Mutating an antibody Fv against the flagellar secretion chaperone FliS

The target was FliS from Thermodesulfobacteriales: MALATYKQVETTTFTDKGWILLKLYEGLLESVRMATKAILAGNMAEKGRHLTKAIAIVGELNAALDRNLQEELVANLEGLYLFIQQELTWANLKNEVSHLKNVEKVLNILYEAWKEAVKQERKAEKENE

The starting Fv was: VH: QVQLQQSGAELVKPGASVKLSCKASGYDFDKDSIYWVKQRPGQGLEWIGEISTSDGETNFNEKFKSKATLTVDKSSSTAYMQLSSLTSEDSAVYYCTRKSQTDYWGQGTLVTVSA VL: DIQMTQSPASLSVSVGETVTITCRASENIGWNLAWYQQKQGKSPQLLVYATTILDDGVPSRFSGSGSGTQYSLKINSLQSEDFGSYYCQHFGGEKFTFGGGTKLEIK

Backbone model:
Amino acid sequence: MALATYKQVETTTFTDKGWILLKLYEGLLESVRMATKAILAGNMAEKGRHLTKAIAIVGELNAALDRNLQEELVANLEGLYLFIQQELTWANLKNEVSHLKNVEKVLNILYEAWKEAVKQERKAEKENE
Amino acid sequence: QVQLQQSGAELVKPGASVKLSCKASGYDFDKDSIYWVKQRPGQGLEWIGEISTSDGETNFNEKFKSKATLTVDKSSSTAYMQLSSLTSEDSAVYYCTRKSQTDYWGQGTLVTVSA
Amino acid sequence: DIQMTQSPASLSVSVGETVTITCRASENIGWNLAWYQQKQGKSPQLLVYATTILDDGVPSRFSGSGSGTQYSLKINSLQSEDFGSYYCQHFGGEKFTFGGGTKLEIK
Repeated sequence: MALATYKQVETTTFTDKGWILLKLYEGLLESVRMATKAILAGNMAEKGRHLTKAIAIVGELNAALDRNLQEELVANLEGLYLFIQQELTWANLKNEVSHLKNVEKVLNILYEAWKEAVKQERKAEKENE
Repeated sequence: QVQLQQSGAELVKPGASVKLSCKASGYDFDKDSIYWVKQRPGQGLEWIGEISTSDGETNFNEKFKSKATLTVDKSSSTAYMQLSSLTSEDSAVYYCTRKSQTDYWGQGTLVTVSA
Repeated sequence: DIQMTQSPASLSVSVGETVTITCRASENIGWNLAWYQQKQGKSPQLLVYATTILDDGVPSRFSGSGSGTQYSLKINSLQSEDFGSYYCQHFGGEKFTFGGGTKLEIK
């Protein structure tokens, strides 16, 4: 997983981009877990709050992709974010936790890959210093 | 962990009805849907329909609306499919599975319709 | 209604070969596409979901790809346990649609 698939903003470093990405994933995972708890507890107001946050974070992740890179990886990430958005929508409409379990499975895979990519990028930076 | 245990094989006569069961364990039965799939010998998979285990709402493939009736019993974590007015075209293996991105399928129930 | 056309219907190959099975949708179906493997006399088993994600325990010689209306399952370096039938499946929020299947046989 390459951090180059996300846009570089002028006010951030590579380290900042990586940490921002990981923080977004962590917040997204937490929102999904809290929505799962809310559904199991029958708390529809909390479910709605947490799913709204999750959908917003996925939207931010999708919007941040650098689509000028016509790479297969960018297309794959865009597709996976579409899948996540669809599952979150179905979880909200159907009040079924299985959709949120699907989201969590995909997010955990992506999150672990990004953690490794950030780790490797920091090692490369230290070696050039 | 997740298991879907289906009832045993059925040998039935044309025109009769049969009720198949699918008992779930290892997950939150009340917060998912169960869907059913038909597979005739040597043929592909056909989606029959689904039932929400939380509220009992059903959604059917139009082909099966008049053939299949889906119910759930929350207290036993069991889904049921009744097939009515059986013909030889109904001879098949019937599978149950969870609705979303299914990791687990039941083992299948063979229904044989024979005079 | 969405139709899923799978090809080839059957394929005879040897162990060690690379196989590609394709699934074409009658319209754009997004990313909610799955692949299942069914061995003779067994229930189907999930291989791939969300177009590209391998289910737990699925060997890395399997890979899914595609977008829009064209999807593929690739099996690199085929093993003897890979013979059986393969199905694509789409869920569009209301209905489940299976492809017609591909029977993978040993040459």

All structures and outcomes here were predicted by computer, and none was measured in an experiment.

The first variant combined H:K99S, H:Q101N, L:N32L and L:F91L (H: and L: mark the binder's heavy and light chains, target residues have no prefix, and each chain is numbered sequentially). The change seemed to hurt predicted binding badly. In the starting design, H:K99 formed a salt bridge with E96, despite lying near the like-charged K94, and L:N32 rested against F83. The other two residues made little or no contact. The variant could not be placed reliably on FliS, so the starting design remained the template, the best design so far.

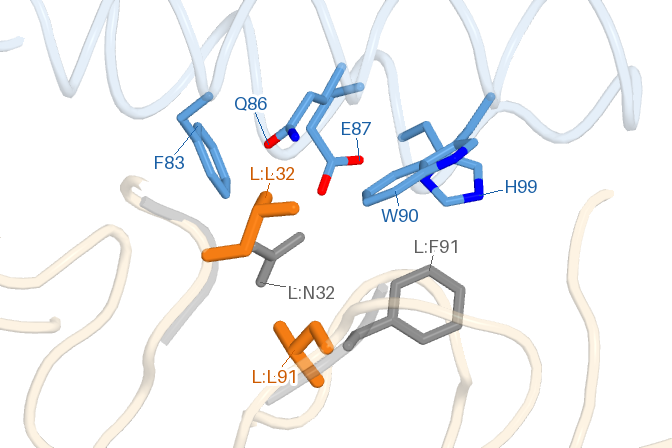
L:N32L and L:F91L overlaid on the template's pose near F83, E87 and W90, with old side chains gray, new ones orange and target residues blue. The close-ups each come from a single predicted structure, whose polar contacts are dashed; the description keeps to bonds found in a majority of the models.

H:S33H with L:D55Q yielded a binder predicted to grip far less firmly than the template. H:S33 had only brushed E96, while L:D55 paired with K105. No dependable complex emerged. Neutral glutamine cannot keep a salt bridge, and histidine needs more room than serine, so either mutation could have been responsible.

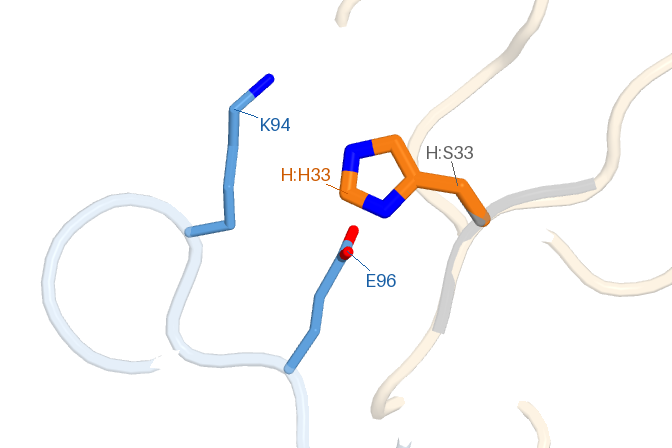
H:S33H overlaid on the template's pose beside K94 and E96.

With H:D32N, H:S100F, L:T52Y and L:F91D, predicted affinity sank far below the template's. Target S98 had been held by a hydrogen bond from H:D32 and by packing from H:S100. Altering both partners may have disturbed this patch, but the variant's binding mode was too uncertain to tell.

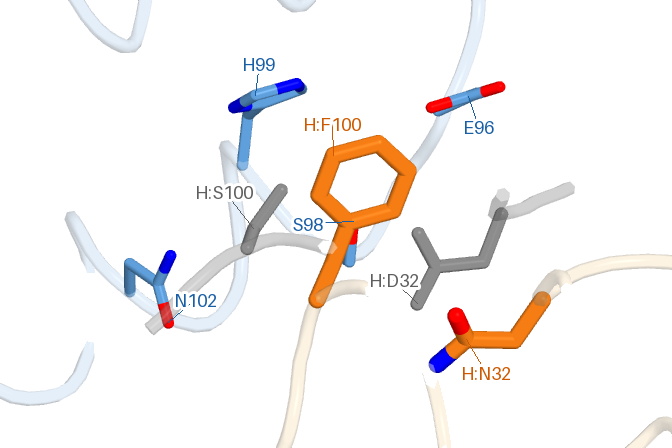
H:S100F and H:D32N near E96, S98, H99 and N102.

The combination of H:S33P, L:A50G, L:F91I and L:G92W appeared very damaging to modelled binding. L:A50 had lain against F83, and glycine removed its methyl group. Proline also restricts the backbone, and tryptophan added bulk where L:G92 had grazed W90. Without a credible complex, these causes could not be separated.

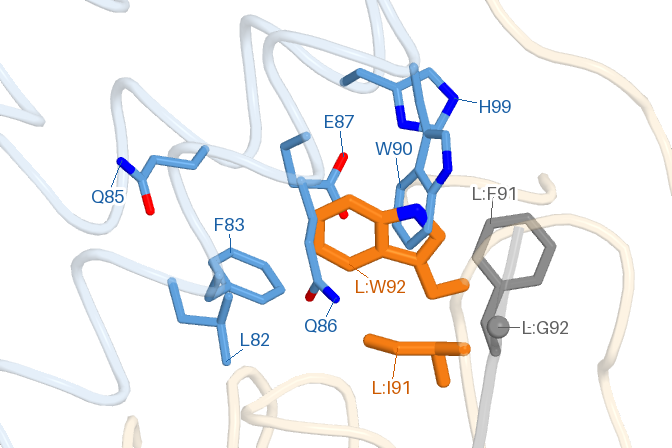
L:G92W and L:F91I overlaid on the template's pose near F83, Q86, E87 and W90.

L:G92Y and L:E94Y produced a binder expected to hold FliS much more weakly than the template did. In this third light-chain loop, L:G92 had only skimmed W90 and L:E94 had no lasting contact. Two new rings might have crowded the loop, although the prediction settled on no clear arrangement.

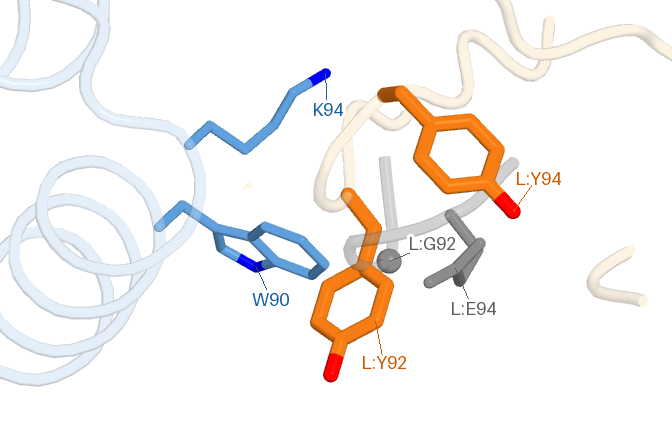
L:G92Y and L:E94Y beside W90 and K94.

The computed affinity of the H:K99V and H:S100R variant fell below the template's. Valine could not replace the salt bridge from H:K99 to E96, and arginine put a long, charged side chain where a small serine had met S98. Either could explain the loss, but the new contacts remained uncertain.

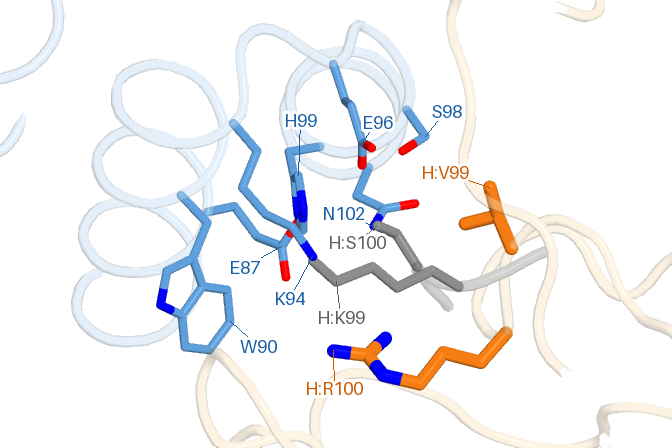
H:K99V and H:S100R near K94, E96, S98 and N102.

Introducing L:N32M and L:F91M seemed to weaken predicted binding severely. L:N32 had packed against F83, whereas L:F91 had no consistent partner on the target. Methionine often suits an aromatic neighbor, yet this variant found no convincing fit, suggesting that shape or loop support mattered more than hydrophobicity alone.

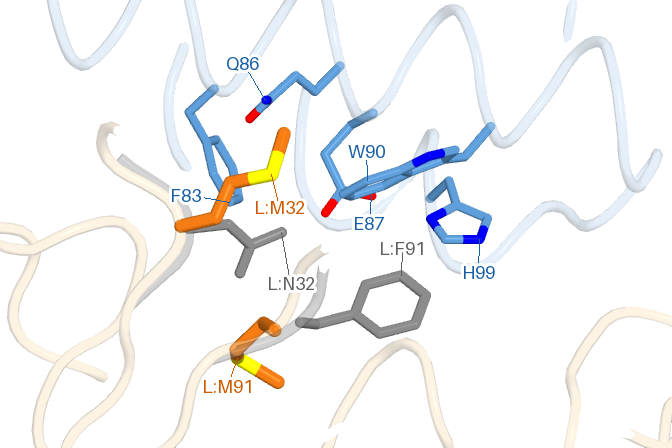
L:N32M and L:F91M overlaid on the template's pose near F83, Q86 and E87.

H:S33Y with L:W31Y gave a far looser predicted grip than the template's. The broad ring of L:W31 had covered N76, G79 and L80 on a target helix, and H:S33 had lain just within reach of E96. One side chain shrank and the other grew, and with no trustworthy complex, neither could be singled out.

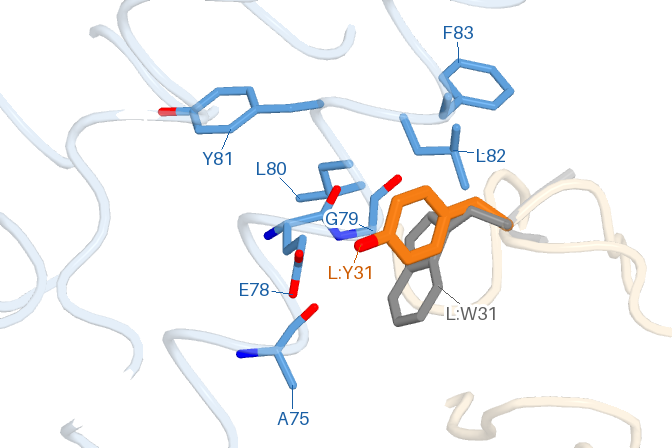
L:W31Y overlaid on the template's pose near G79, L80 and F83.

For L:W31L with L:Y49D, modelled affinity dropped far below the template's. These mutations removed the ring lying over G79 and a framework ring lying against K105. Aspartate could in principle pair with that lysine, but no stable placement was found, perhaps because too much packing surface had gone.

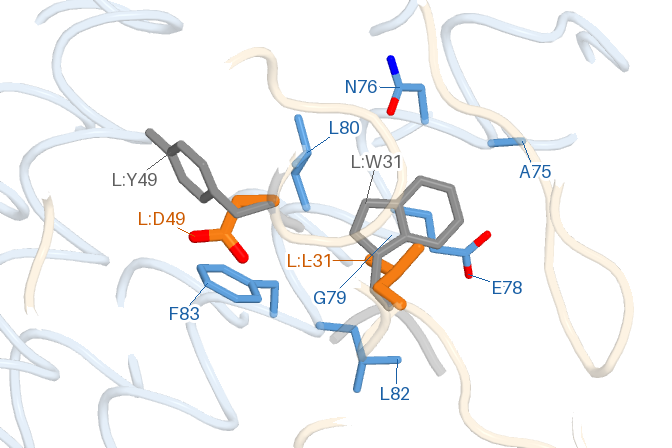
L:W31L and L:Y49D overlaid on the template's pose, with N76, G79, L80 and F83.

The set H:D32E, H:S33L, L:A50Y and L:T52K appeared to do great harm to predicted binding. Every mutation lengthened a side chain at or near the interface, including H:D32, which bonded to S98, and L:A50, which touched F83. Crowding was a plausible cause, though the variant's position on FliS was unresolved.

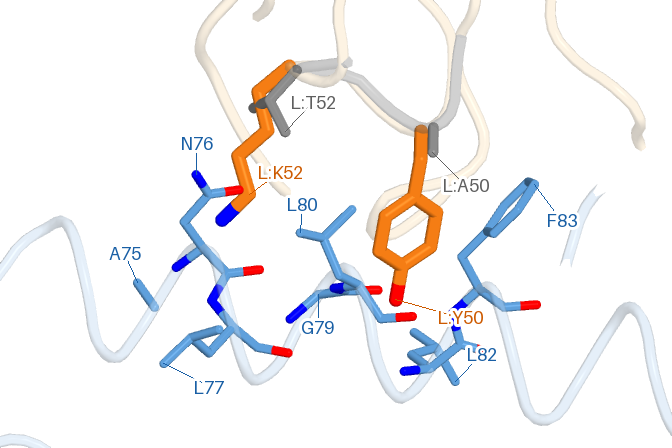
L:A50Y and L:T52K overlaid on the template's pose near N76, L80 and F83.

H:K31E, L:G30N, L:I53L and L:F96I yielded a binder predicted to grip far more firmly than the template. H:E31 kept the packing against L40, and its reversed charge allowed a salt bridge with K101. L:N30 hydrogen-bonded to Q86, where glycine had merely grazed L82. L:L53 retained L80 and also reached V106, while L:I96, like the phenylalanine before it, made no steady contact. The backbone of L:G92 gained a hydrogen bond to W90. No single mutation could be credited, and all four were carried forward in the new template.

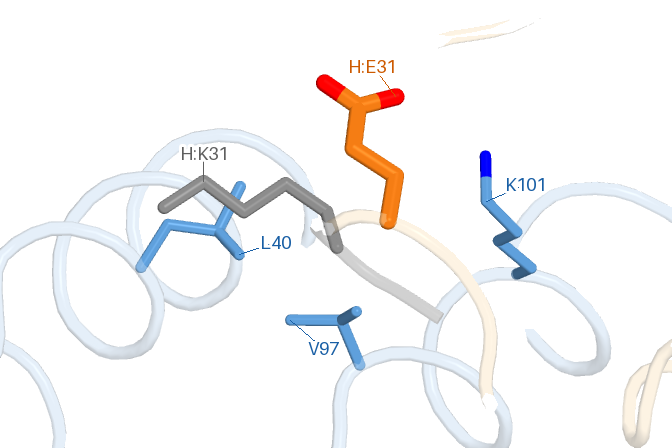
H:K31E near L40, V97 and K101, with the old binder overlaid on the new pose.

The predicted affinity of the H:S33Y and L:G92S variant sank far below that of this template. H:S33 had by now been hydrogen-bonding to E96, with a backbone hydrogen bond to S98 as well. Tyrosine kept the first but lost the second, and L:S92 lost the backbone bond to W90. The bond from H:D32 to S98 and a salt bridge from H:E50 to K94 also disappeared, suggesting that the larger residues had unsettled a closely fitted polar network.

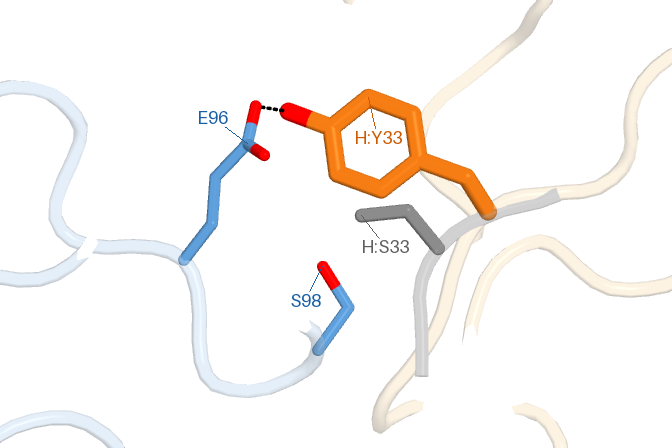
H:S33Y beside E96 and S98.

The H:S54L and L:E94Y change seemed to help predicted binding. H:S54 had made no steady contact, whereas leucine reached the hydrophobic pair I39 and L40. L:E94 had rested on W90, and tyrosine lay against both W90 and K94, whose ring and long aliphatic stem suit an aromatic partner. A backbone hydrogen bond formed between L:G93 and K94 as the one between L:G92 and W90 was lost. Both mutations entered the template. The earlier loss with L:E94Y may therefore have reflected its companion L:G92Y or the older background.

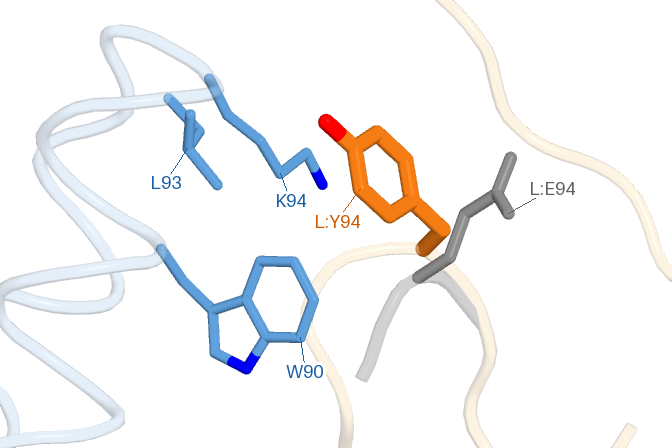
L:E94Y beside W90, L93 and K94.

H:L54E with L:T52N gave a binder expected to hold less firmly than the template. Glutamate only skimmed I39, L40 and N95, probably because a charged group was a poor match for the nonpolar patch that leucine had covered. L:N52 also lost the hydrogen bond that threonine had made to N76. Neither mutation was kept.

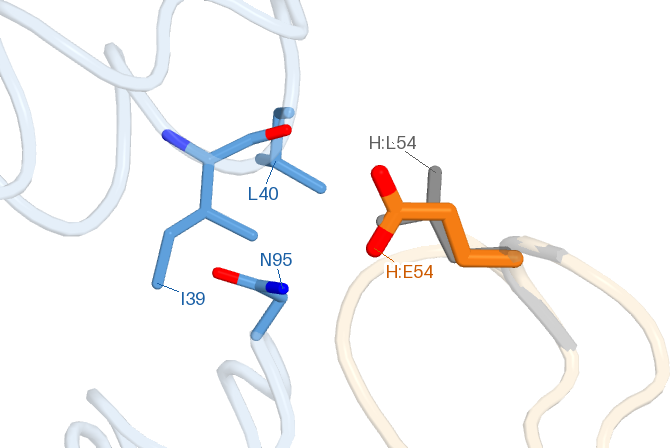
H:L54E beside I39, L40 and N95.

With L:W31N and L:G93N, computed affinity fell far below the template's. Asparagine offered much less surface than tryptophan for covering N76, G79 and L80, and replacing L:G93 may have disfavored the backbone shape that bonded to K94. There was no reliable complex against which to check either idea.

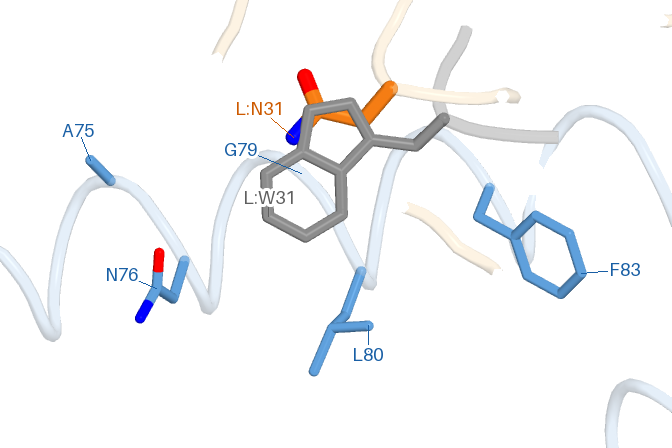
L:W31N near N76, G79, L80 and F83.

The H:Q101D and L:W31Y change seemed to leave predicted binding about level. H:Q101 had packed against N102 and made backbone hydrogen bonds with N102 and K105, whereas aspartate scarcely reached K105. Contacts from H:D32 to K101 and from H:L54 to I39 were lost too. However, L:Y31 hydrogen-bonded to N76 and covered G79, L80 and F83, which may have compensated. This tolerance of tyrosine pointed toward H:S33Y as the likelier problem in their earlier pairing. The template was retained.

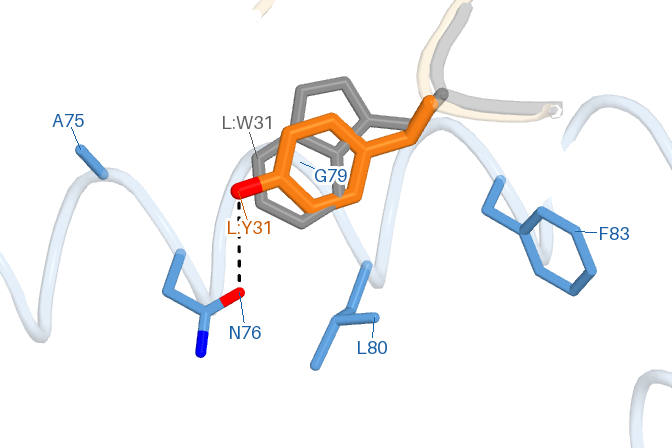
L:W31Y near N76, G79, L80 and F83.

The best design overall carried H:K31E, H:S54L, L:G30N, L:I53L, L:E94Y and L:F96I, and was predicted to bind far better than the start. Its sequence was: VH: QVQLQQSGAELVKPGASVKLSCKASGYDFDEDSIYWVKQRPGQGLEWIGEISTLDGETNFNEKFKSKATLTVDKSSSTAYMQLSSLTSEDSAVYYCTRKSQTDYWGQGTLVTVSA VL: DIQMTQSPASLSVSVGETVTITCRASENINWNLAWYQQKQGKSPQLLVYATTLLDDGVPSRFSGSGSGTQYSLKINSLQSEDFGSYYCQHFGGYKITFGGGTKLEIK

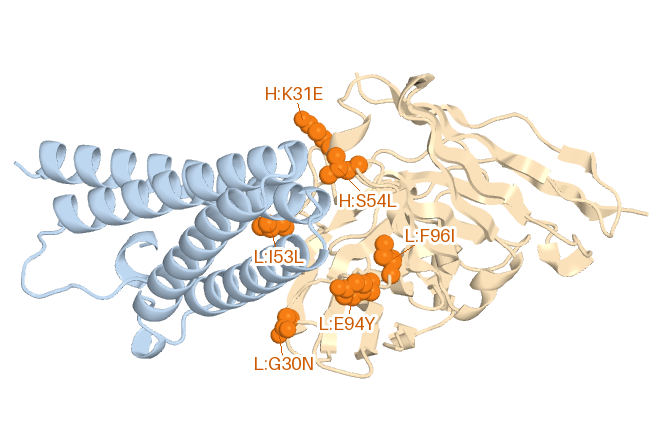
The final complex, with FliS pale blue, the binder pale orange and side chains that differ from the start as orange spheres.

The predictions favored a light chain that covered the target's helical face from N76 to W90. This took an aromatic residue at L:31, the compact L:N32 and L:A50 against F83, leucine at L:53 against L80 and V106, and tyrosine at L:94 against W90 and K94. Polar partners surrounded this packing, with L:N30 at Q86, L:T52 at N76 and L:D55 at K105, which also rested against L:Y49.

On the heavy chain, they favored an acid at H:31 for K101, a hydrophobic side chain at H:54 for I39 and L40, and an intact network of H:D32, H:S33, H:K99 and H:S100 around E96 and S98. They argued against enlarging H:S33, replacing the glycines L:G92 and L:G93, removing the ring at L:31 or placing an acid at H:54. Because every variant combined mutations, these preferences remained inferences about the individual positions.